# Weighing mutations in a minibinder against YsnE

The target was the bacterial putative N-acetyltransferase YsnE.

Target sequence: MSFEIRAIQESDNPFLSKIIKTTLKEFGANYPGTVYYDASTHALYEVFKNEKSYYFVALENNMIMGGGGIYPTSGLPADTCELVKMYLSPDARGKGLGKKLIQLCIDKAIELGYKNIYLETMPELKQALSIYAHFGFEYLSAPLGNSGHTGCSLWMIRSLG

Starting binder sequence: DNFQRDFRAFAERLRGLSEAEMERRLLDYLRANRDRVKDMFGDDFGDAQIEDLARHTARREYRAAQ

Backbone model:
Amino acid sequence: MSFEIRAIQESDNPFLSKIIKTTLKEFGANYPGTVYYDASTHALYEVFKNEKSYYFVALENNMIMGGGGIYPTSGLPADTCELVKMYLSPDARGKGLGKKLIQLCIDKAIELGYKNIYLETMPELKQALSIYAHFGFEYLSAPLGNSGHTGCSLWMIRSLG
Amino acid sequence: DNFQRDFRAFAERLRGLSEAEMERRLLDYLRANRDRVKDMFGDDFGDAQIEDLARHTARREYRAAQ
């Protein structure tokens, strides 16, 4: 099997943490107020045990290449989740995995009963913005929730119907 | 250096053993490769983190083989 996507497992934590931190460092986003310094970055499995959340892990040739998930981030309306921790290692990019992960997260959000999906991102990661727009996300002028990621300056939302 | 690939390939070869025996072998592997572990995860990835990784990986591989 060349690649697979599955739910996060506890053994994935250190590999996902490495991918997230390496990606943020690659794009110069390794400063205070970004995901790089979140304690949750080392404990993703535990974070996503919340039944209103879900995290997908992408593998290629049995190697973890990244993932993405949804979470009922503090301060968001009850019917709105956040698309969070969407990261792929360089070797996984350009293969359609990012689009697949986004679609799976949207589908899971609908399955869990959400009516909106929200995201925050950084100018340094703007290559993904056209992809989010393709999936129907639209820009907001201010953040919607209380994520604590003060380094994020781009916010988008999509209605799930 | 593809430590993740090598580690996961090693773990897959242990399928068929008890979870406890898989854990012991994974722990031995990680300890024998401590320099690669530190290169991958940093110097603060110590004995407790290594033990956790071995235990969680053994459980994953044991469940996958059921």

The structures and binding effects described here, however plausible, were computed rather than measured.

## 1. Arg8→Val and Phe41→Tyr

The first candidate combined Arg8→Val in the binder's first helix with Phe41→Tyr in its second, and predicted binding was reduced. Neither it nor the starting design could be placed reliably on the target, so contacts offered no explanation. The start remained the running best.

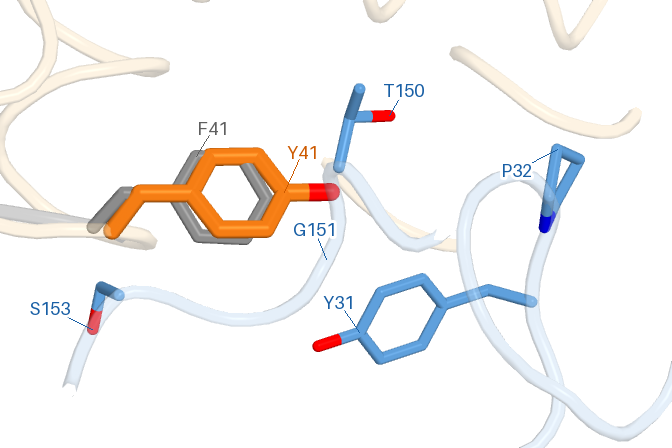
Phe41→Tyr is shown with the old binder laid onto the new pose, the old side chain in gray, the new in orange, and target Tyr31, Pro32, Thr150, Gly151 and Ser153 in blue. Only one of the repeated predictions is pictured each time, with dashes for its possible hydrogen bonds; a bond that most other predictions lack is treated as absent in the text.

## 2. Glu12→Arg

Glu12→Arg, in helix 1, gave a better predicted binder, which became the running best. The binder now had a defined pose, with Arg12 resting against target Asn62. The benefit may have come from removing the negatively charged glutamate as much as from adding arginine.

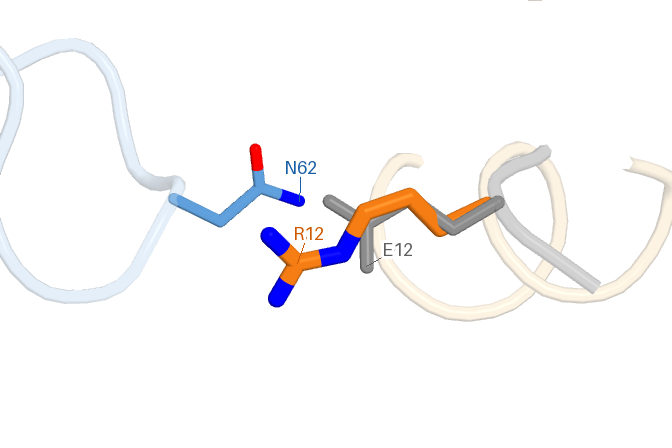
Glu12→Arg is shown beside target Asn62.

## 3. Arg12→Asn

With Arg12→Asn at the same position, the candidate was inferior by the score. The shorter side chain lost the packing on target Asn62 and found no stable partner, while binder Asn2 picked up target Met63. Whether the lost contact caused the decline was uncertain. Arg12 stayed.

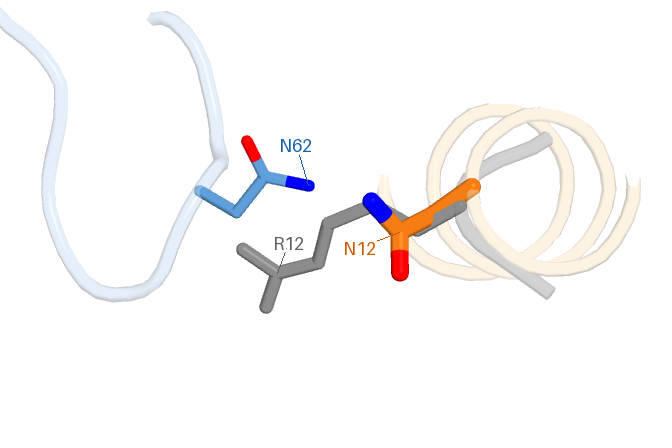
Arg12→Asn appears with target Asn62.

## 4. Phe41→Met

Phe41→Met in helix 2 greatly reduced predicted binding and was dropped. Phe41 had lain against target Pro14 and Phe15, whereas the methionine candidate had no dependable pose. A rigid aromatic ring probably suited those two cyclic side chains better than a flexible chain did.

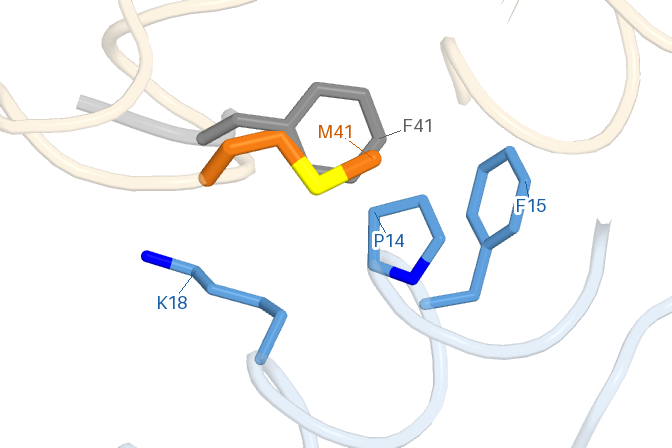
Phe41→Met is drawn with target Pro14, Phe15 and Lys18.

## 5. Met40→Phe and His56→Arg

Pairing Met40→Phe in helix 2 with His56→Arg in helix 3 improved predicted binding, and both were carried forward. Phe40 kept methionine's contact with target Phe15 and its backbone hydrogen bond to target Lys18, and added packing on that lysine. Arg56, like histidine, lay against target Glu10 and Ser11. It also hydrogen-bonded to the Glu10 backbone and formed a salt bridge with target Glu46, while binder Arg59 gained packing on Glu10. Either the broader ring or the new charge pair could have helped, but their effects were not separated.

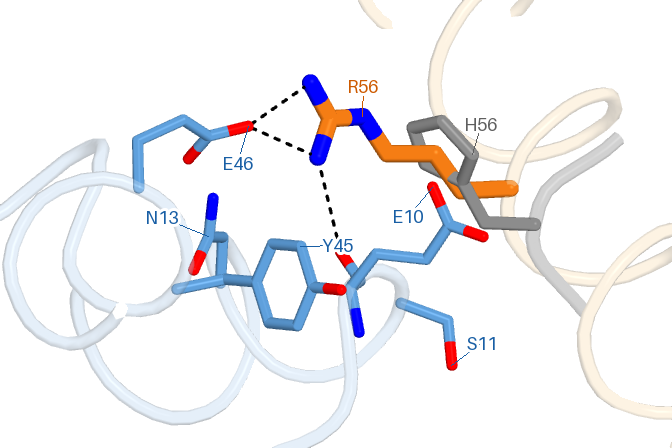
His56→Arg is shown among target Glu10, Ser11, Asn13, Tyr45 and Glu46.

## 6. Arg60→Val

The helix 3 mutation Arg60→Val produced a far better predicted binder, the new running best. Both side chains packed against target Gln9, but arginine had also held a positive charge near target Arg6. Valine likely relieved that repulsion while preserving the packing. The gain came even though binder Arg56 lost its hydrogen bond to the target Glu10 backbone.

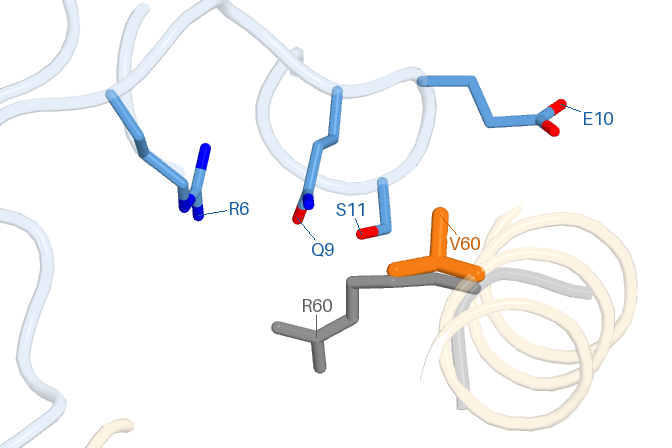
Arg60→Val appears with target Arg6, Gln9, Glu10 and Ser11.

## 7. Arg12→Asn and Phe41→Met

Predicted binding was reduced when Arg12→Asn and Phe41→Met were applied together, and neither was kept. Asn12 only grazed target Asn62, where Arg12 had by now made a hydrogen bond as well as packing. Met41 still contacted target Pro14 and Phe15, so the updated binder held a pose despite this mutation. Each change had been unfavorable alone, and either could have contributed here.

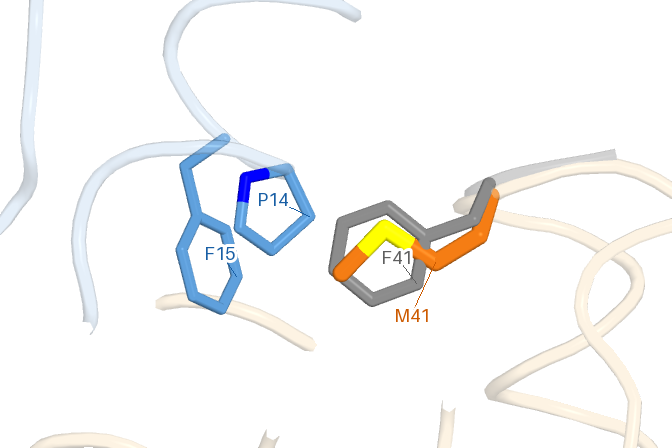
Phe41→Met is shown against target Pro14 and Phe15.

## 8. Gln4→Ile

Gln4→Ile in helix 1 was far inferior by the score and was discarded. Gln4 had nestled against target Phe15, Met63 and Ile64 and hydrogen-bonded to the Ile64 backbone. With isoleucine, the binder's placement became uncertain. A branched hydrocarbon side chain cannot make that bond, which may have helped anchor the helix.

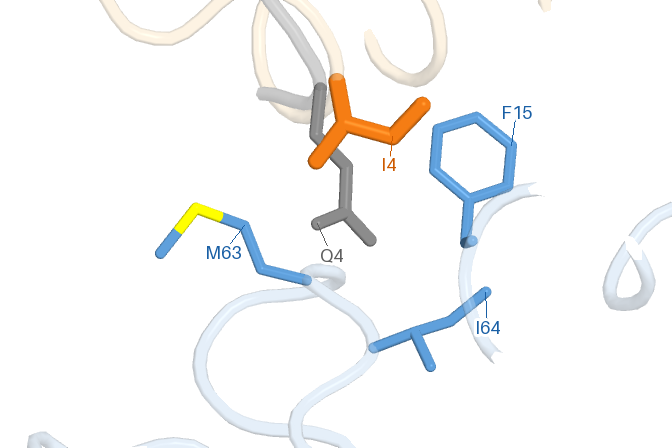
Gln4→Ile is laid onto the earlier design's pose beside target Phe15, Met63 and Ile64.

## 9. Arg12→Lys

Arg12→Lys left predicted binding essentially unchanged. Lysine, also long and positively charged, reproduced both the hydrogen bond and the packing with target Asn62. The running best kept arginine.

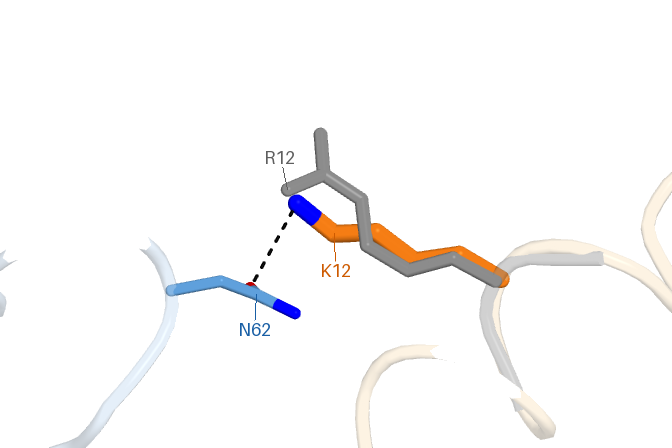
Arg12→Lys is drawn next to target Asn62.

## 10. Gln4→Arg and Phe40→Asn

The candidate bearing Gln4→Arg and Phe40→Asn was a much poorer predicted binder and was set aside. No reliable pose emerged. Arginine replaced the amide that had bonded to the target Ile64 backbone, and asparagine removed the ring that had covered target Phe15 and Lys18. Either loss might have unsettled the interface.

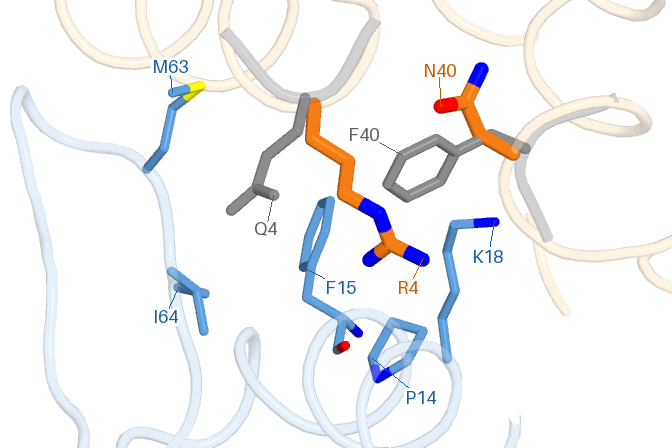
Gln4→Arg and Phe40→Asn are laid onto the earlier design's pose with target Pro14, Phe15, Lys18, Met63 and Ile64.

## 11. Arg12→Ser

After Arg12→Ser, predicted binding was about the same, and the running best stood. The small serine made no lasting contact with the target, which suggested that arginine's interactions with target Asn62 were dispensable in this design.

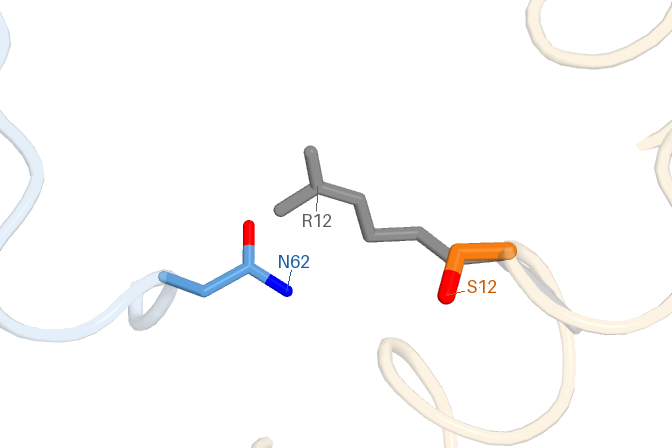
Arg12→Ser is shown with target Asn62.

## 12. Arg56→Tyr

Arg56→Tyr in helix 3 sharply reduced predicted binding, so Arg56 was retained. Tyrosine hydrogen-bonded to target Asn13 and the Glu10 backbone and leaned on Pro14, but the salt bridge to Glu46 was gone and the pose shifted. Binder Arg8 and Arg12 lost hydrogen bonds to target Asn62, and binder Arg5 left target Met63. New contacts from binder Asn2, Arg8 and Phe41 apparently did not make up for the missing charge pair and the rearrangement.

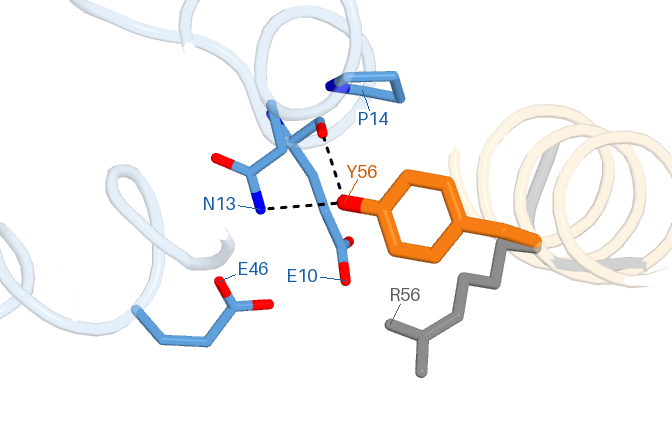
Arg56→Tyr is shown with target Glu10, Asn13, Pro14 and Glu46, the old binder laid onto the new pose.

## 13. Arg12→Leu

The Arg12→Leu candidate was comparable by the score and did not replace the running best. Leucine only brushed target Asn62, with no hydrogen bond. Position 12 thus tolerated charged, small polar and hydrophobic side chains, and the contacts left the earlier asparagine result unexplained.

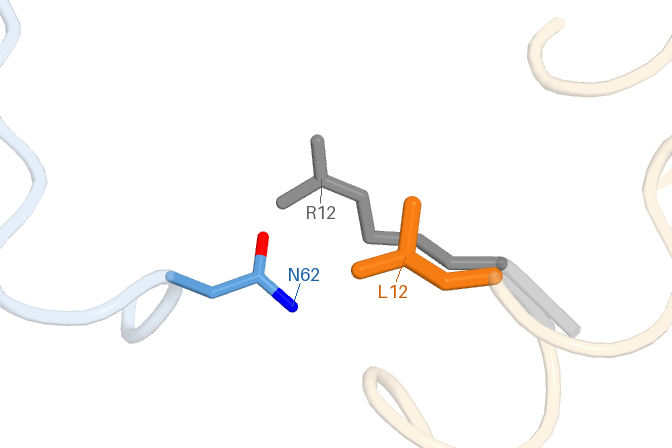
Arg12→Leu appears beside target Asn62.

## 14. Val60→Gln

Val60→Gln made a poorer predicted binder, and valine stayed. Glutamine kept the packing on target Gln9 and added hydrogen bonds to Gln9 and Ser11, including the Ser11 backbone. Binder Arg56 also regained its bond to the target Glu10 backbone. These gains did not account for the outcome, though the new bonds may have failed to repay the cost of ordering a flexible amide and stripping away its water.

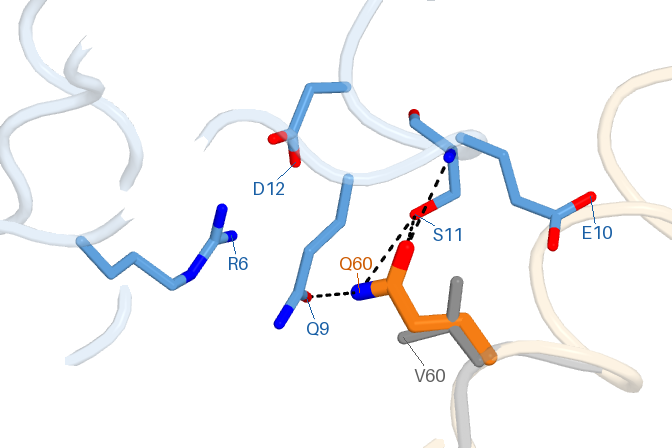
Val60→Gln is drawn among target Arg6, Gln9, Glu10, Ser11 and Asp12.

## 15. Gln4→Met and Arg5→Val

With the helix 1 mutations Gln4→Met and Arg5→Val, predicted binding was greatly reduced, and both were rejected. The original residues had each touched target Met63, but this candidate could not be positioned with confidence. Like the other Gln4 replacements, methionine lacked the amide that had bonded to the target Ile64 backbone. That was a plausible cause, although Val5 may have shared the blame.

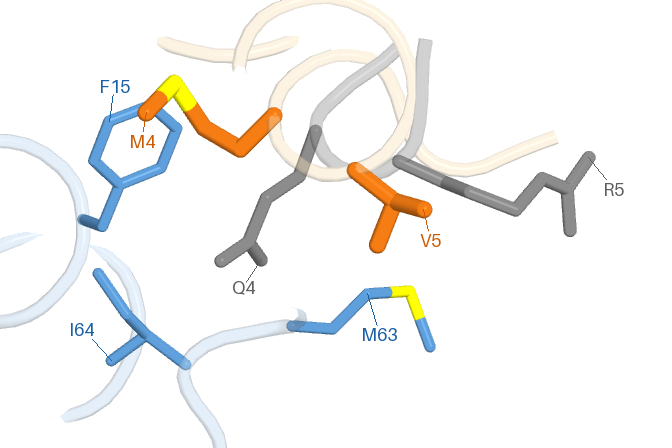
Gln4→Met and Arg5→Val are laid onto the earlier design's pose near target Phe15, Met63 and Ile64.

## 16. Phe45→Asn

Phe45→Asn, in a binder loop, proved inferior by the score and was not adopted. Phenylalanine had rested on target Pro14, whereas asparagine made no consistent contact. Losing that nonpolar packing probably outweighed a new contact between binder Asn2 and target Met63.

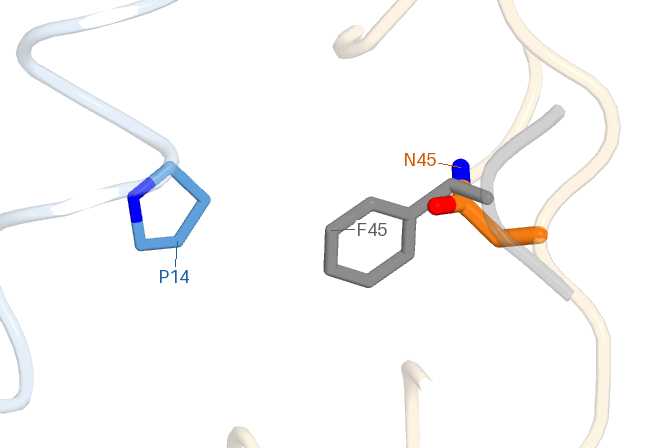
Phe45→Asn is shown next to target Pro14.

## 17. Arg8→Val and Phe45→Ala

Together, Arg8→Val and Phe45→Ala reduced predicted binding, leaving the running best in place. Despite lying near the like-charged target Arg6, Arg8 had hydrogen-bonded to target Asn62, including its backbone, and packed against Ile64. Val8 scarcely reached Asn62, and Ala45 lost hold of target Pro14. Binder Gln4 also stopped packing on Ile64.

These losses seemed to outweigh a new salt bridge from binder Asp44 to target Lys21 and new packing of binder Leu53 on target Phe15. Neither mutation could be singled out.

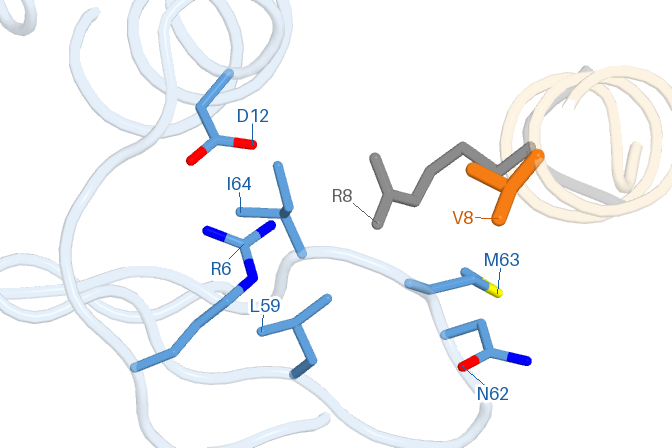
Arg8→Val appears with target Arg6, Asp12, Leu59, Asn62, Met63 and Ile64.

## 18. Ala9→Gly

Predicted binding was effectively unchanged by Ala9→Gly in helix 1, and alanine was kept. Both residues made only glancing contact with target Asn62, so the methyl group probably contributed little to the interface.

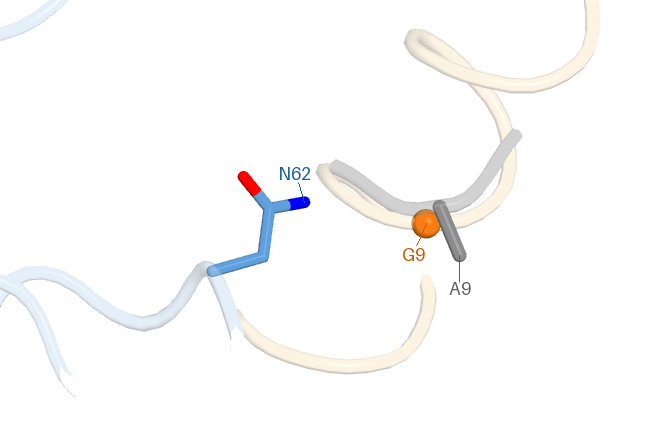
Ala9→Gly is drawn with target Asn62.

## What the predictions favor

The best design overall was candidate 6, carrying Glu12→Arg, Met40→Phe, His56→Arg and Arg60→Val. It was a far better predicted binder than the start, with a confidently modelled interface.

Final binder sequence: DNFQRDFRAFARRLRGLSEAEMERRLLDYLRANRDRVKDFFGDDFGDAQIEDLARRTARVEYRAAQ

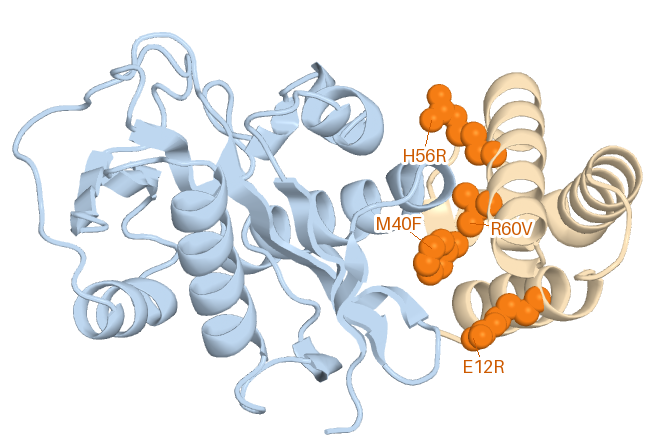
The whole final complex shows the target in pale blue and the binder in pale orange, with side chains that differ from the start as orange spheres.

The predictions favored aromatic and nonpolar cover over target Pro14 and Phe15. Binder Phe40, Phe41 and Phe45 supplied it, along with the untested Phe7 and Leu53, and single mutations supported phenylalanine at 41 and 45. In helix 1, glutamine was preferred at position 4, where it combined packing with a hydrogen bond to the target Ile64 backbone. Binder Arg5 and Arg8 engaged the target stretch from Asn62 to Ile64, although they were only changed in paired mutations.

In helix 3, the preferred side chains were arginine at 56, reaching target Glu46, and compact, uncharged valine at 60, against target Gln9. The untested binder Arg59 added a salt bridge to target Glu10. Binder position 12 was more permissive, with arginine, lysine, serine and leucine faring alike.

The predictions argued against replacing binder Gln4, removing the rings at 41 or 45, or placing glutamate or asparagine at 12, tyrosine at 56, or arginine or glutamine at 60. Extra hydrogen bonds alone did not ensure better predicted binding.